# Reading a Binder Interface One Substitution at a Time: A Flavobacterium Lipoprotein

The target is a lipoprotein from Flavobacterium, and the sequence shown may be only one domain of it. Each problem below asks what a change in the binder does at the shared surface.

Target sequence: MKTTLKFFLFFLFIINYGCNNDEGILCFTEPAPYSFELVDKTTGKNLLTNGTFKSTDIVVKDLDDSSKNVKFDIISENNLNVIRFGYIGWETENINYSVSIHGKNIYDFHVKATRVNNKCSYTEYKDFKIGNAAYEFDKTNGVYKIFVDPKI

The site combines strand residues Phe28, Arg115, Asn117 and Ser121 with loops carrying, among others, Glu23, Leu26, Glu30, Tyr87, Trp90, Glu91 and Thr92. It therefore offers greasy and aromatic patches beside charged groups of both signs.

The binder is a minibinder of 77 residues. In the starting design, helix 3 and helix 4 supply most of the contacts, and nearby loops supply the rest.

Starting binder sequence: SLQRELQNMPPGQRLNRQQRRAFVQELRRLLQRIPRRMTDFREEVQKAIREVESGSVRVEGQPALRIIRLIEGVLAQ

The two are predicted to dock like this:
């Protein structure tokens, strides 16, 4: 009987703690960022941090919008420089980006983002794909490692 | 400024009536800067305005500040 009451109270806490059930609290969830580390395919070293490529050599083009330039950030994560896209999914959109250095495509980045606006707003992501490069996802920091030939 | 006032509020403290009105005014000002092609984002901000105006949501200082800064971040893109 007391065990049943504990489960019932726990269930009530879970319901009330959820964004859509938090007693009319504003619920406005920022989309998750996408972060990419360019690593030497042979040594595993970060090619931006070690200076093999300069951040200013990176060009991102939107393949679905007349190859217009796409803004991105270079940030330091654990003393390693990564490329970050922090604004994907505020709208429902399909992302198809070409990431290049010195005029050579390094990888393509695709994802479908759907912005859901029910009681809480949030973004759903589907069809994530990396083209033209091998990659690995590091679950511990949420960073995609893109394996690159540094002789470009 | 409103952002400085919100930043200085104790955790968990609700906005009073004057602060709620100032917050709504700030959301409306930001809304006018959001491009019309961003229909989903505009609708989310409009919904927030309606919920705060109606009193149907609890609004605390830090969450209100976070929302303002999120919108400003989107506009800075």
């Amino acid at each position: 009987m007391k065990t049943t009451l504990k489960f019932f109270l726990f269930f009530l806490f879970i319901i009330n703690y959820g964004c859509n059930n938090d007693e009319g609290i504003l619920c406005f969830t920022e989309p998750a960022p996408y972060s990419f580390e360019l690593v030497d395919k042979t040594t595993g070293k970060n090619l931006l941090t070690n200076g093999t490529f300069k951040s200013t050599d990176i060009v991102v083009k939107d393949l679905d919008d007349s190859s217009k330039n796409v803004k991105f950030d270079i940030i330091s994560e654990n003393n390693l420089n990564v490329i970050r896209f922090g604004y994907i999914g505020w709208e429902t959109e399909n992302i198809n980006y070409s990431v290049s250095i010195h005029g050579k495509n390094i990888y393509d980045f695709h994802v479908k983002a759907t912005r859901v606006n029910n009681k809480c707003s949030y973004t759903e992501y589907k069809d994530f794909k990396i083209g033209n490069a091998a990659y690995e996802f590091d679950k511990t920091n949420g960073v995609y490692k893109i394996f690159v030939d540094p002789k470009i | 400024s409103l952002q400085r006032e919100l930043q200085n509020m104790p955790p968990g403290q609700r906005l009073n009536r004057q602060q709620r009105r100032a917050f709504v005014q700030e959301l409306r000002r930001l809304l006018q800067r959001i491009p019309r092609r961003m229909t989903d984002f505009r609708e989310e901000v409009q919904k927030a305005i309606r919920e705060v105006e109606s009193g149907s949501v609890r609004v605390e200082g830090q969450p209100a500040l976070r929302i303002i800064r999120l919108i400003e971040g989107v506009l800075a893109q």

Structures and binding outcomes alike are computed from modelled complexes of target and binder, not measured. The baseline is the best design so far; a step that outperforms it becomes the new baseline, and any other step is set aside.

## 1. D40P with V52I

Q: Two helix 3 residues of the binder change together: Asp40 becomes proline and Val52 becomes isoleucine. How does the pair compare with the starting design?

A: The D40P and V52I pair underperforms the baseline by a wide margin in silico, so the starting design stays. There, the binder's Asp40 hydrogen-bonds through its backbone to target Glu91 and through its side chain to the backbone of target Thr92, while Val52 rests on target Leu26. The model finds no reliable placement for the double variant, so its new contacts cannot be read. Proline's lack of a polar side chain may contribute, but the two substitutions are not separated.

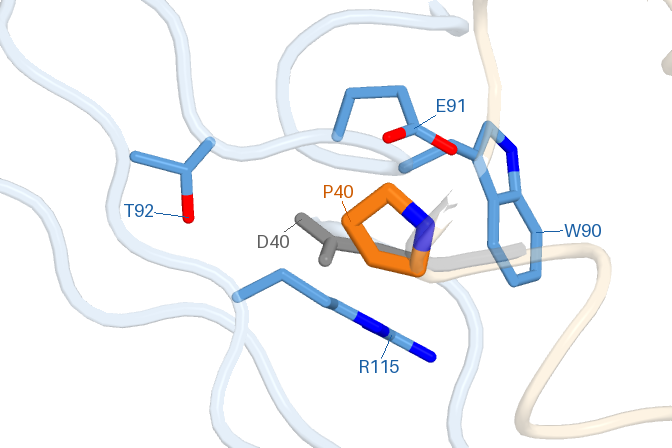
Close-up of D40P laid onto the earlier design's pose, with the old side chain gray, the new one orange, and target residues Trp90, Glu91, Thr92 and Arg115 blue. The close-ups each come from a single predicted structure, whose polar contacts are dashed; the discussion ignores those that don't recur across predictions.

## 2. D40Q

Q: Now Asp40 alone changes, to glutamine, which is longer and uncharged. What follows?

A: With D40Q, the modelled interaction gets much stronger, and the substitution is carried forward. Asp40 places a negative charge near target Glu91, which is also negative. Gln40 keeps the backbone hydrogen bond to Glu91 and the contact against it, and its side chain now hydrogen-bonds to Thr92 and to the backbones of Thr92 and Arg115 on the target. The binder's Lys47 loses a hydrogen bond to the backbone of target Lys119. Relief from like-charge repulsion probably helps.

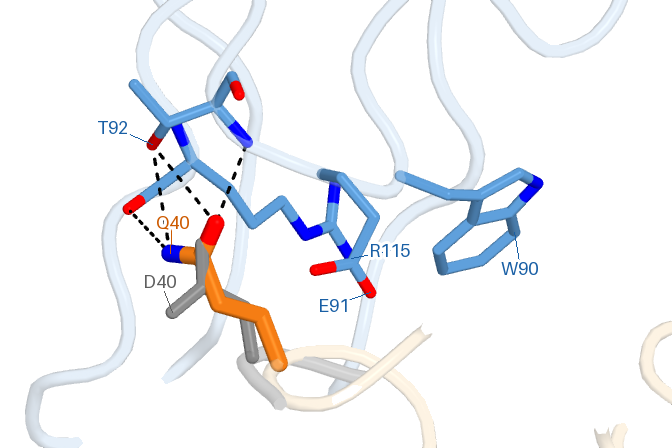
Close-up of D40Q with target residues Trp90, Glu91, Thr92 and Arg115.

## 3. A48I with Q77R

Q: Helix 3 residue Ala48 becomes isoleucine, and Gln77, at the binder's far end, becomes arginine. Does the pair help or hurt?

A: Together, A48I and Q77R outperform the baseline in silico, and both are kept. Ala48 makes only slight contact with target Leu26, whereas Ile48 lies against target Phe28. Residue 77 rests on target Tyr87 before and after. Elsewhere, the binder's Glu44 settles against target Arg115 and its Arg66 forms a salt bridge with target Glu30, while Val52 loses Leu26 and Ile71 loses Phe28. The larger nonpolar side chain at 48 plausibly suits Phe28, but the gain belongs to the pair and cannot be divided.

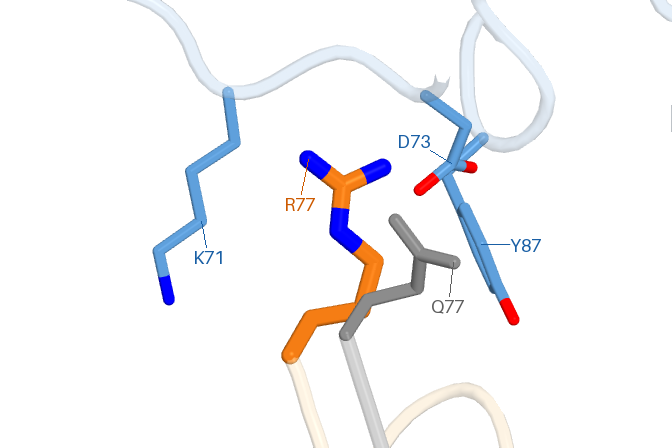
Close-up of Q77R with target residues Lys71, Asp73 and Tyr87.

## 4. G73T

Q: Gly73 in helix 4 has no side chain beyond a hydrogen. What does threonine do there?

A: G73T performs about level with the baseline in silico, so glycine stays. Gly73 only grazes target Tyr87, while Thr73 sits firmly against it. In the same model, the binder's Val74 gives up its own contact with Tyr87. One contact seems to replace another, which may be why nothing is gained.

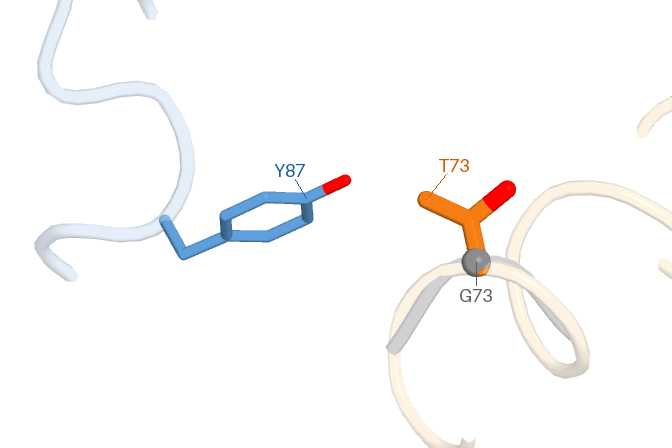
Close-up of G73T with target residue Tyr87.

## 5. E44Q with V59M

Q: Glu44 in helix 3 becomes glutamine, similar in size but neutral, while loop residue Val59 becomes methionine. What is the combined result?

A: The modelled interaction gets weaker with E44Q and V59M, and neither is kept. Glu44 has a salt bridge with target Arg115 and a hydrogen bond to target Ser121; Gln44 keeps only a hydrogen bond to Arg115, though it still lies against the same four target residues. Met59 touches target Leu26, as Val59 does. The binder's Phe41 loses Phe28, Lys47 loses a hydrogen bond to Asn117, and Val57 loses Leu26. The missing charge at 44 is one possible cause, but the substitutions come together.

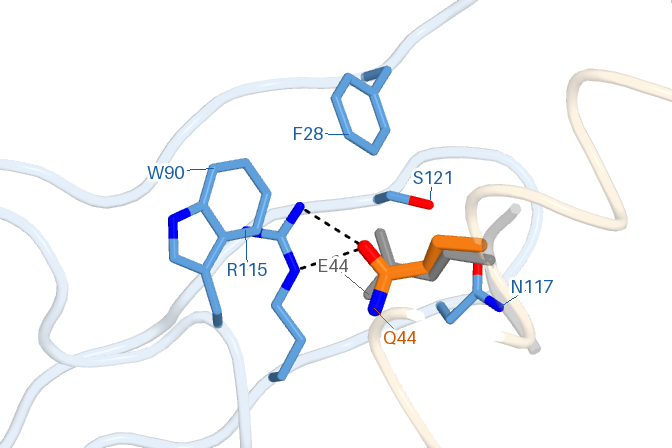
Close-up of E44Q with target residues Phe28, Trp90, Arg115, Asn117 and Ser121.

## 6. P63Q

Q: Pro63 lies in helix 4. What happens when polar glutamine takes its place?

A: P63Q and the baseline come out about equal in silico, so proline remains. Pro63 has no steady contact with the target, while Gln63 lies against target Leu26 and hydrogen-bonds to its backbone. The binder's Ile48 also gains Leu26 and its Arg58 gains Ile25, but Phe41 loses Phe28. These contacts do not explain the flat result; a longer list of contacts is not always a better prediction.

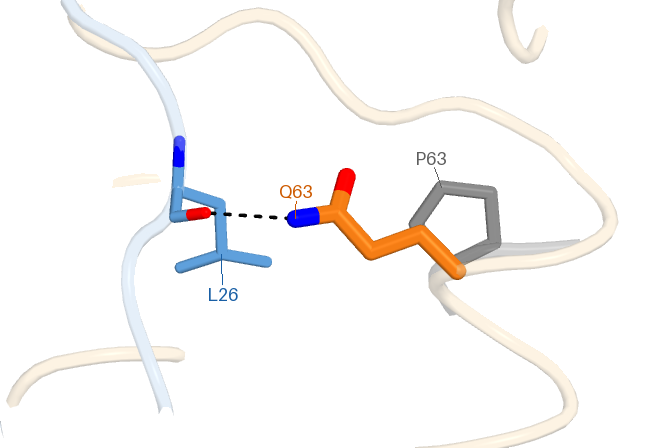
Close-up of P63Q with target residue Leu26.

## 7. L70I

Q: Leu70 in helix 4 becomes isoleucine, which has the same atoms in a different branching. Does the shape matter?

A: Not noticeably: L70I ties with the baseline in silico, and leucine is retained. Leu70 rests on target Phe28 and Glu30; Ile70 keeps both and adds Trp90. The two side chains are equally nonpolar and alike in size, which probably accounts for the similar outcome.

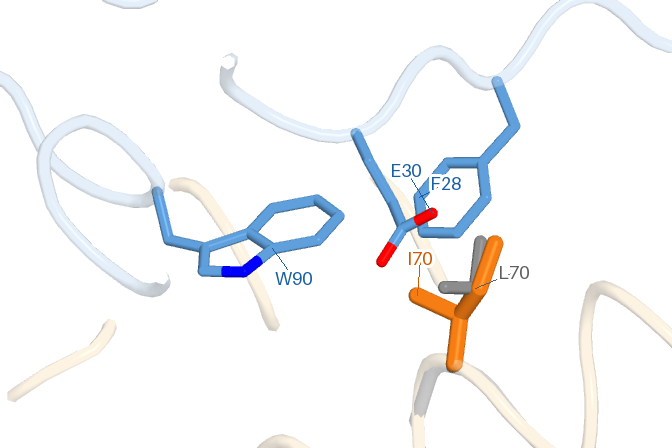
Close-up of L70I with target residues Phe28, Glu30 and Trp90.

## 8. K47L

Q: Lys47 in helix 3 is long and positively charged. How does nonpolar leucine fare in its place?

A: K47L underperforms the baseline in silico and is dropped. The lysine side chain hydrogen-bonds to target Asn117 and to the backbone of target Asn118; Leu47 has no steady contact with the target. The binder's Glu44 also loses its packing against Phe28, Arg115 and Asn117, although Ile48 gains Leu26 and Ile71 gains Phe28. A likely reason is that leucine cannot replace the lysine's polar contacts.

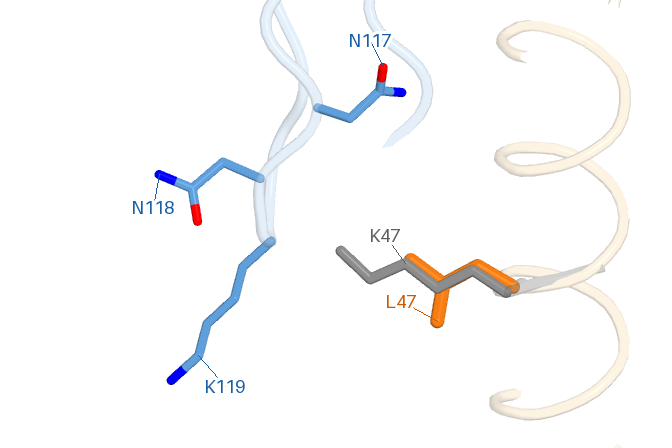
Close-up of K47L with target residues Asn117, Asn118 and Lys119.

## 9. A76D

Q: Near the end of helix 4, Ala76 becomes negatively charged aspartate. Does the new charge register?

A: A76D leaves the predicted outcome essentially unchanged, and the baseline stands. Neither Ala76 nor Asp76 makes a steady contact with the target. With no partner in reach, the added charge probably has little to act on.

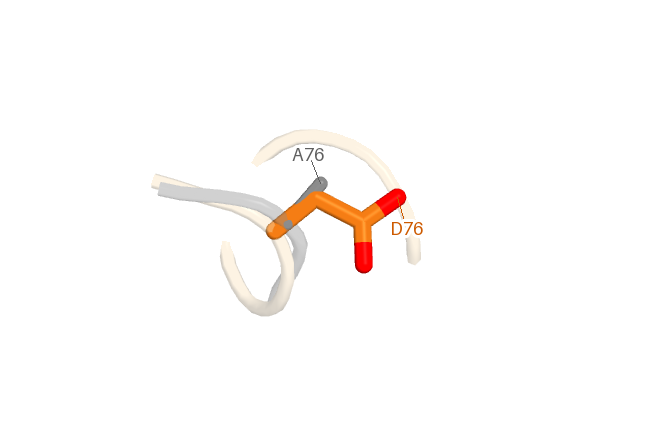
Close-up of A76D, where no target residue is close enough to be drawn.

## 10. G55Y

Q: Gly55 sits in a loop. What does a large aromatic tyrosine achieve there?

A: G55Y scarcely moves the prediction, so the glycine stays. Gly55 has only marginal contact with target Glu23, and so does Tyr55. The added bulk and aromatic ring apparently find no new surface on the target.

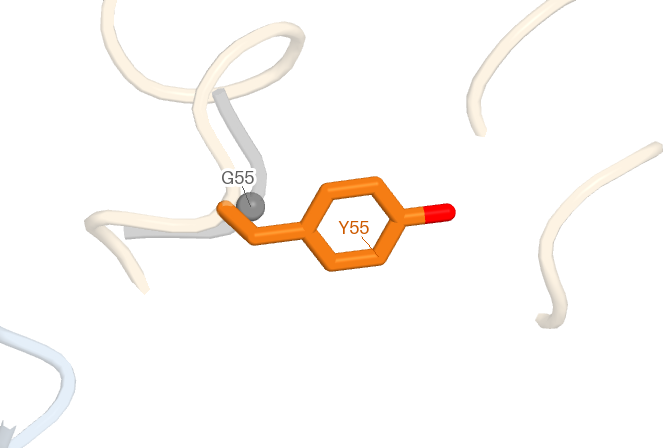
Close-up of G55Y, where no target residue is close enough to be drawn.

## 11. M38E

Q: Loop residue Met38 is neutral and nonpolar. What if it becomes glutamate?

A: The modelled interaction gets weaker with M38E, which is not carried forward. Met38 rests against target Glu91. Glu38 stays against the same residue but brings a second negative charge close to it. The salt bridge between the binder's Arg66 and target Glu30 also disappears. Like-charge repulsion at Glu91 is a plausible reason.

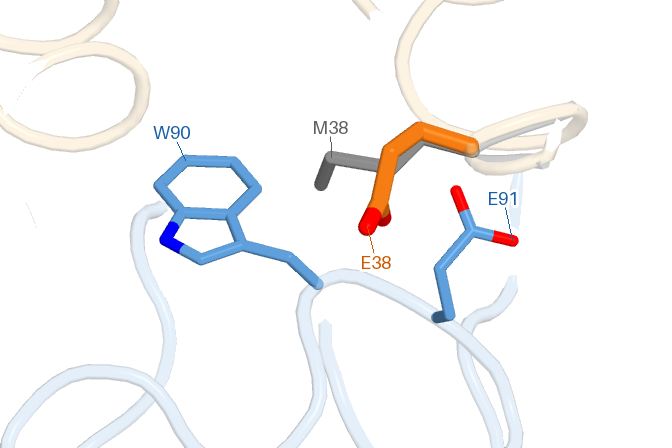
Close-up of M38E with target residues Trp90 and Glu91.

## 12. R37L

Q: Next door in the loop, Arg37 becomes leucine, giving up its positive charge. What is the effect?

A: R37L is on a par with the baseline in silico, and arginine is kept. Both Arg37 and Leu37 make only slight contact with target Glu91. The binder's Gly73 gains a backbone hydrogen bond to target Tyr87, with no visible benefit. The arginine's charge probably does little here because it is not closely engaged.

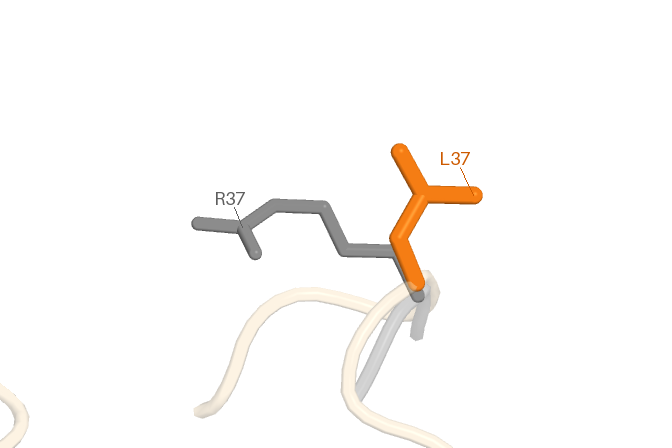
Close-up of R37L, where no target residue is close enough to be drawn.

## 13. E43S

Q: Glu43 in helix 3 becomes serine, which is smaller and neutral. Is the glutamate missed?

A: Apparently not: E43S performs much as the baseline does in silico, and the glutamate remains. Glu43 has only a faint contact with target Asn117, and Ser43 has no steady one. So little is lost that a flat prediction is unsurprising.

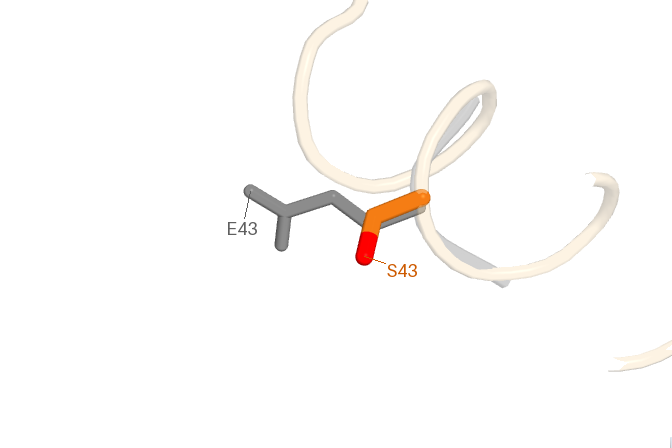
Close-up of E43S, where no target residue is close enough to be drawn.

## 14. M38N

Q: Met38 changes again, this time to asparagine, which is polar but uncharged. How does it compare?

A: M38N is roughly equal to the baseline in silico, so methionine stays. Met38 lies against target Glu91, and Asn38 keeps only a trace of that contact. Asparagine brings no negative charge, which may be why this position accepts it better than glutamate.

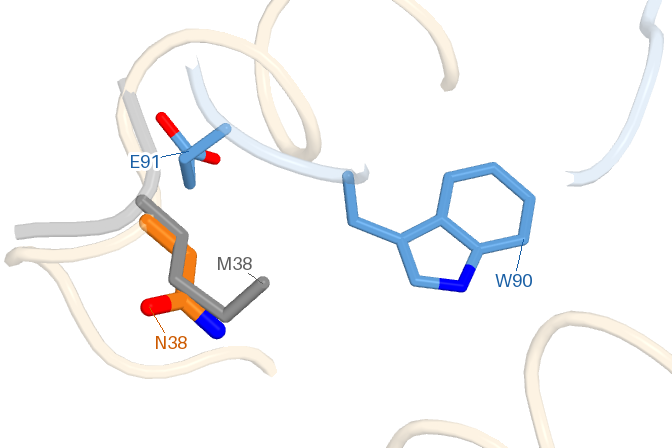
Close-up of M38N with target residues Trp90 and Glu91.

## 15. R37H

Q: Arg37 is now replaced by histidine, an aromatic and polar residue. Does that alter the prediction?

A: There is no real difference between R37H and the baseline in silico, and the arginine is retained. His37, like Arg37, only brushes target Glu91. As with leucine, the side chain's identity seems to matter little where contact is so slight.

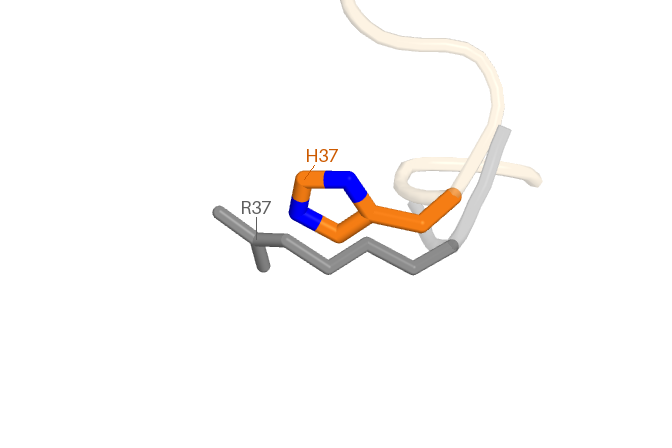
Close-up of R37H, where no target residue is close enough to be drawn.

## 16. Q40N

Q: Gln40 in helix 3 becomes asparagine, which has the same amide group on a shorter side chain. Is the chemistry enough?

A: Q40N underperforms the baseline by a large margin in silico, so Gln40 stays. Asn40 keeps the backbone hydrogen bond to target Glu91 and adds one from its side chain, but it loses the side-chain hydrogen bonds to Thr92 and to the backbones of Thr92 and Arg115. The binder's Lys47 also loses Asn117, and Val74 loses Tyr87. Asparagine is probably too short to hold the glutamine's contacts.

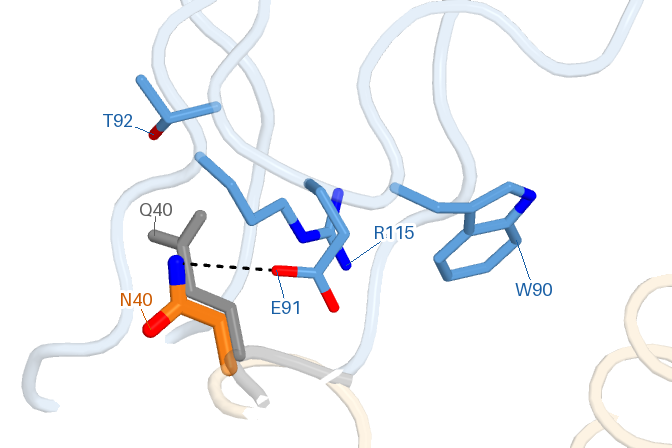
Close-up of Q40N with target residues Trp90, Glu91, Thr92 and Arg115.

## 17. R14L

Q: Loop residue Arg14 becomes leucine, exchanging a positive charge for a nonpolar side chain. What changes?

A: The prediction for R14L is about the same as for the baseline, and arginine stays. Arg14 forms a salt bridge with target Glu23, while Leu14 has no steady contact with the target. The contacts alone do not explain why losing a salt bridge costs so little; this one may simply contribute little.

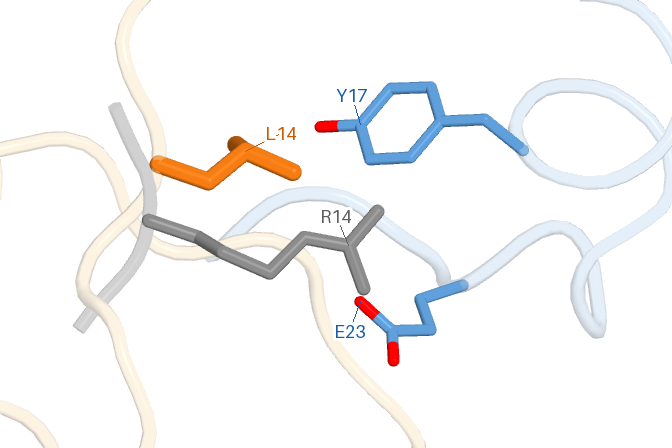
Close-up of R14L with target residues Tyr17 and Glu23.

## 18. M38T with E44S

Q: Met38 becomes threonine while Glu44 becomes serine, much shorter and neutral. Where does the pair land?

A: M38T and E44S together hold level with the baseline in silico, and neither is adopted. Thr38 still rests on target Glu91. Ser44 loses the salt bridge to target Arg115 and the broad packing, keeping hydrogen bonds to Arg115 and Asn117. The binder's Gln40 gains contact with Arg115 and a backbone hydrogen bond to Asn117, and Phe41 gains a backbone-to-backbone hydrogen bond with Trp90. Phe41 loses Phe28, Lys47 loses Asn117 and Val59 loses Leu26. The new contacts may offset the losses, so the salt bridge at 44 does not look indispensable.

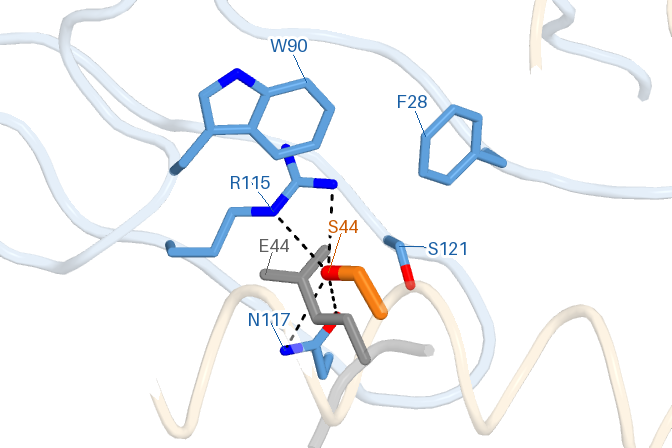
Close-up of E44S with target residues Phe28, Trp90, Arg115, Asn117 and Ser121.

## 19. F41S

Q: Phe41 in helix 3 is large and aromatic. What if it becomes small, polar serine?

A: F41S outperforms the baseline in silico and is carried forward. Phe41 lies against target Phe28 and Trp90, with a backbone hydrogen bond to Glu91. Ser41 gives up Phe28 but keeps Trp90 and that backbone bond, and its side chain adds hydrogen bonds to Glu91 and the backbone of Trp90. The binder's Glu44 gains a hydrogen bond to Trp90 and Val45 rests on Trp90, while Ile48 shifts from Phe28 to Leu26. Glu44 loses its packing on Arg115, and Lys47 its hydrogen bond to Asn117. The serine's polar side chain, able to form hydrogen bonds that phenylalanine's cannot, probably helps.

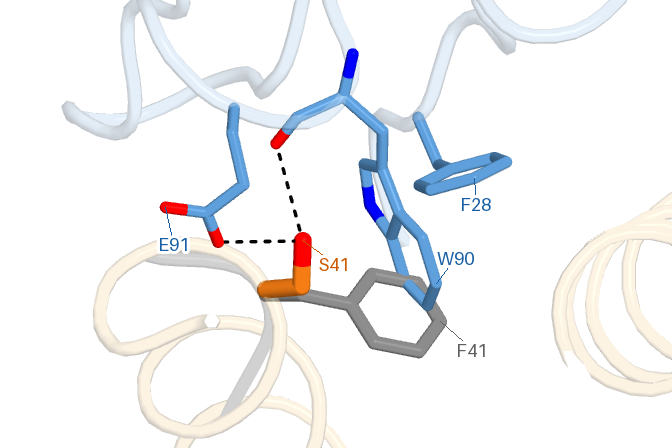
Close-up of F41S with target residues Phe28, Trp90 and Glu91.

## The final design

The best design overall is the one from the last step, carrying D40Q, A48I, Q77R and F41S. It is predicted to outperform the starting design by a wide margin.

Final binder sequence: SLQRELQNMPPGQRLNRQQRRAFVQELRRLLQRIPRRMTQSREEVQKIIREVESGSVRVEGQPALRIIRLIEGVLAR

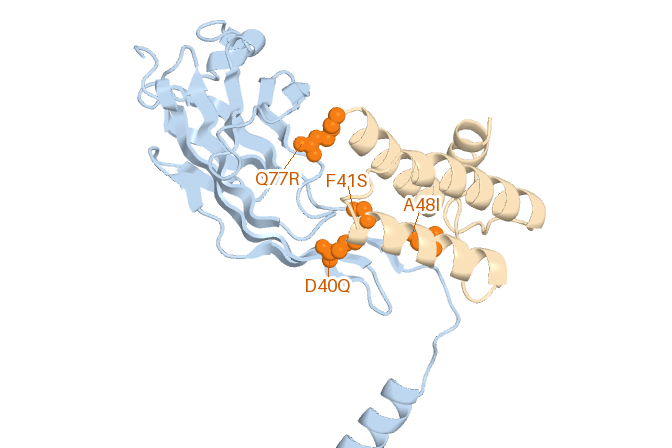
The whole final complex, with the target pale blue, the binder pale orange, and the side chains that differ from the start shown as orange spheres.

## What this target wants from a binder

The predictions place the most sensitive contacts on helix 3. Position 40 favors a neutral, polar side chain long enough to reach target Thr92 and Arg115: glutamine does far better than aspartate or asparagine, and proline fails in a pair. At 41, small, polar serine is favored over phenylalanine beside Trp90 and Glu91. At 47, lysine's polar reach is favored over leucine.

Other positions carry more doubt. Isoleucine at 48 suits the greasy surface of Leu26 and Phe28, but it is tested only alongside arginine at 77, which rests on Tyr87. Glutamate at 44 pairs with Arg115, yet its value is unsettled: glutamine does worse in one pair, and serine holds level in another.

Near target Glu91, the predictions advise against negative charge on the binder. Glutamate at 38 weakens the modelled interaction, while asparagine, and threonine within a pair, leave it level. Helix 4 supplies nonpolar contacts to Phe28, Tyr87 and Trp90 through Leu70, Ile71 and Val74; of these, only Leu70 is tested, and isoleucine serves equally well.

Single substitutions at 14, 37, 43, 55, 63, 73 and 76 barely shift the prediction, so these positions look like poor places to seek affinity, at least with the residues tried. The broader lesson is to match charge and side-chain length to the target residues within reach, and not to judge a design by its number of contacts alone.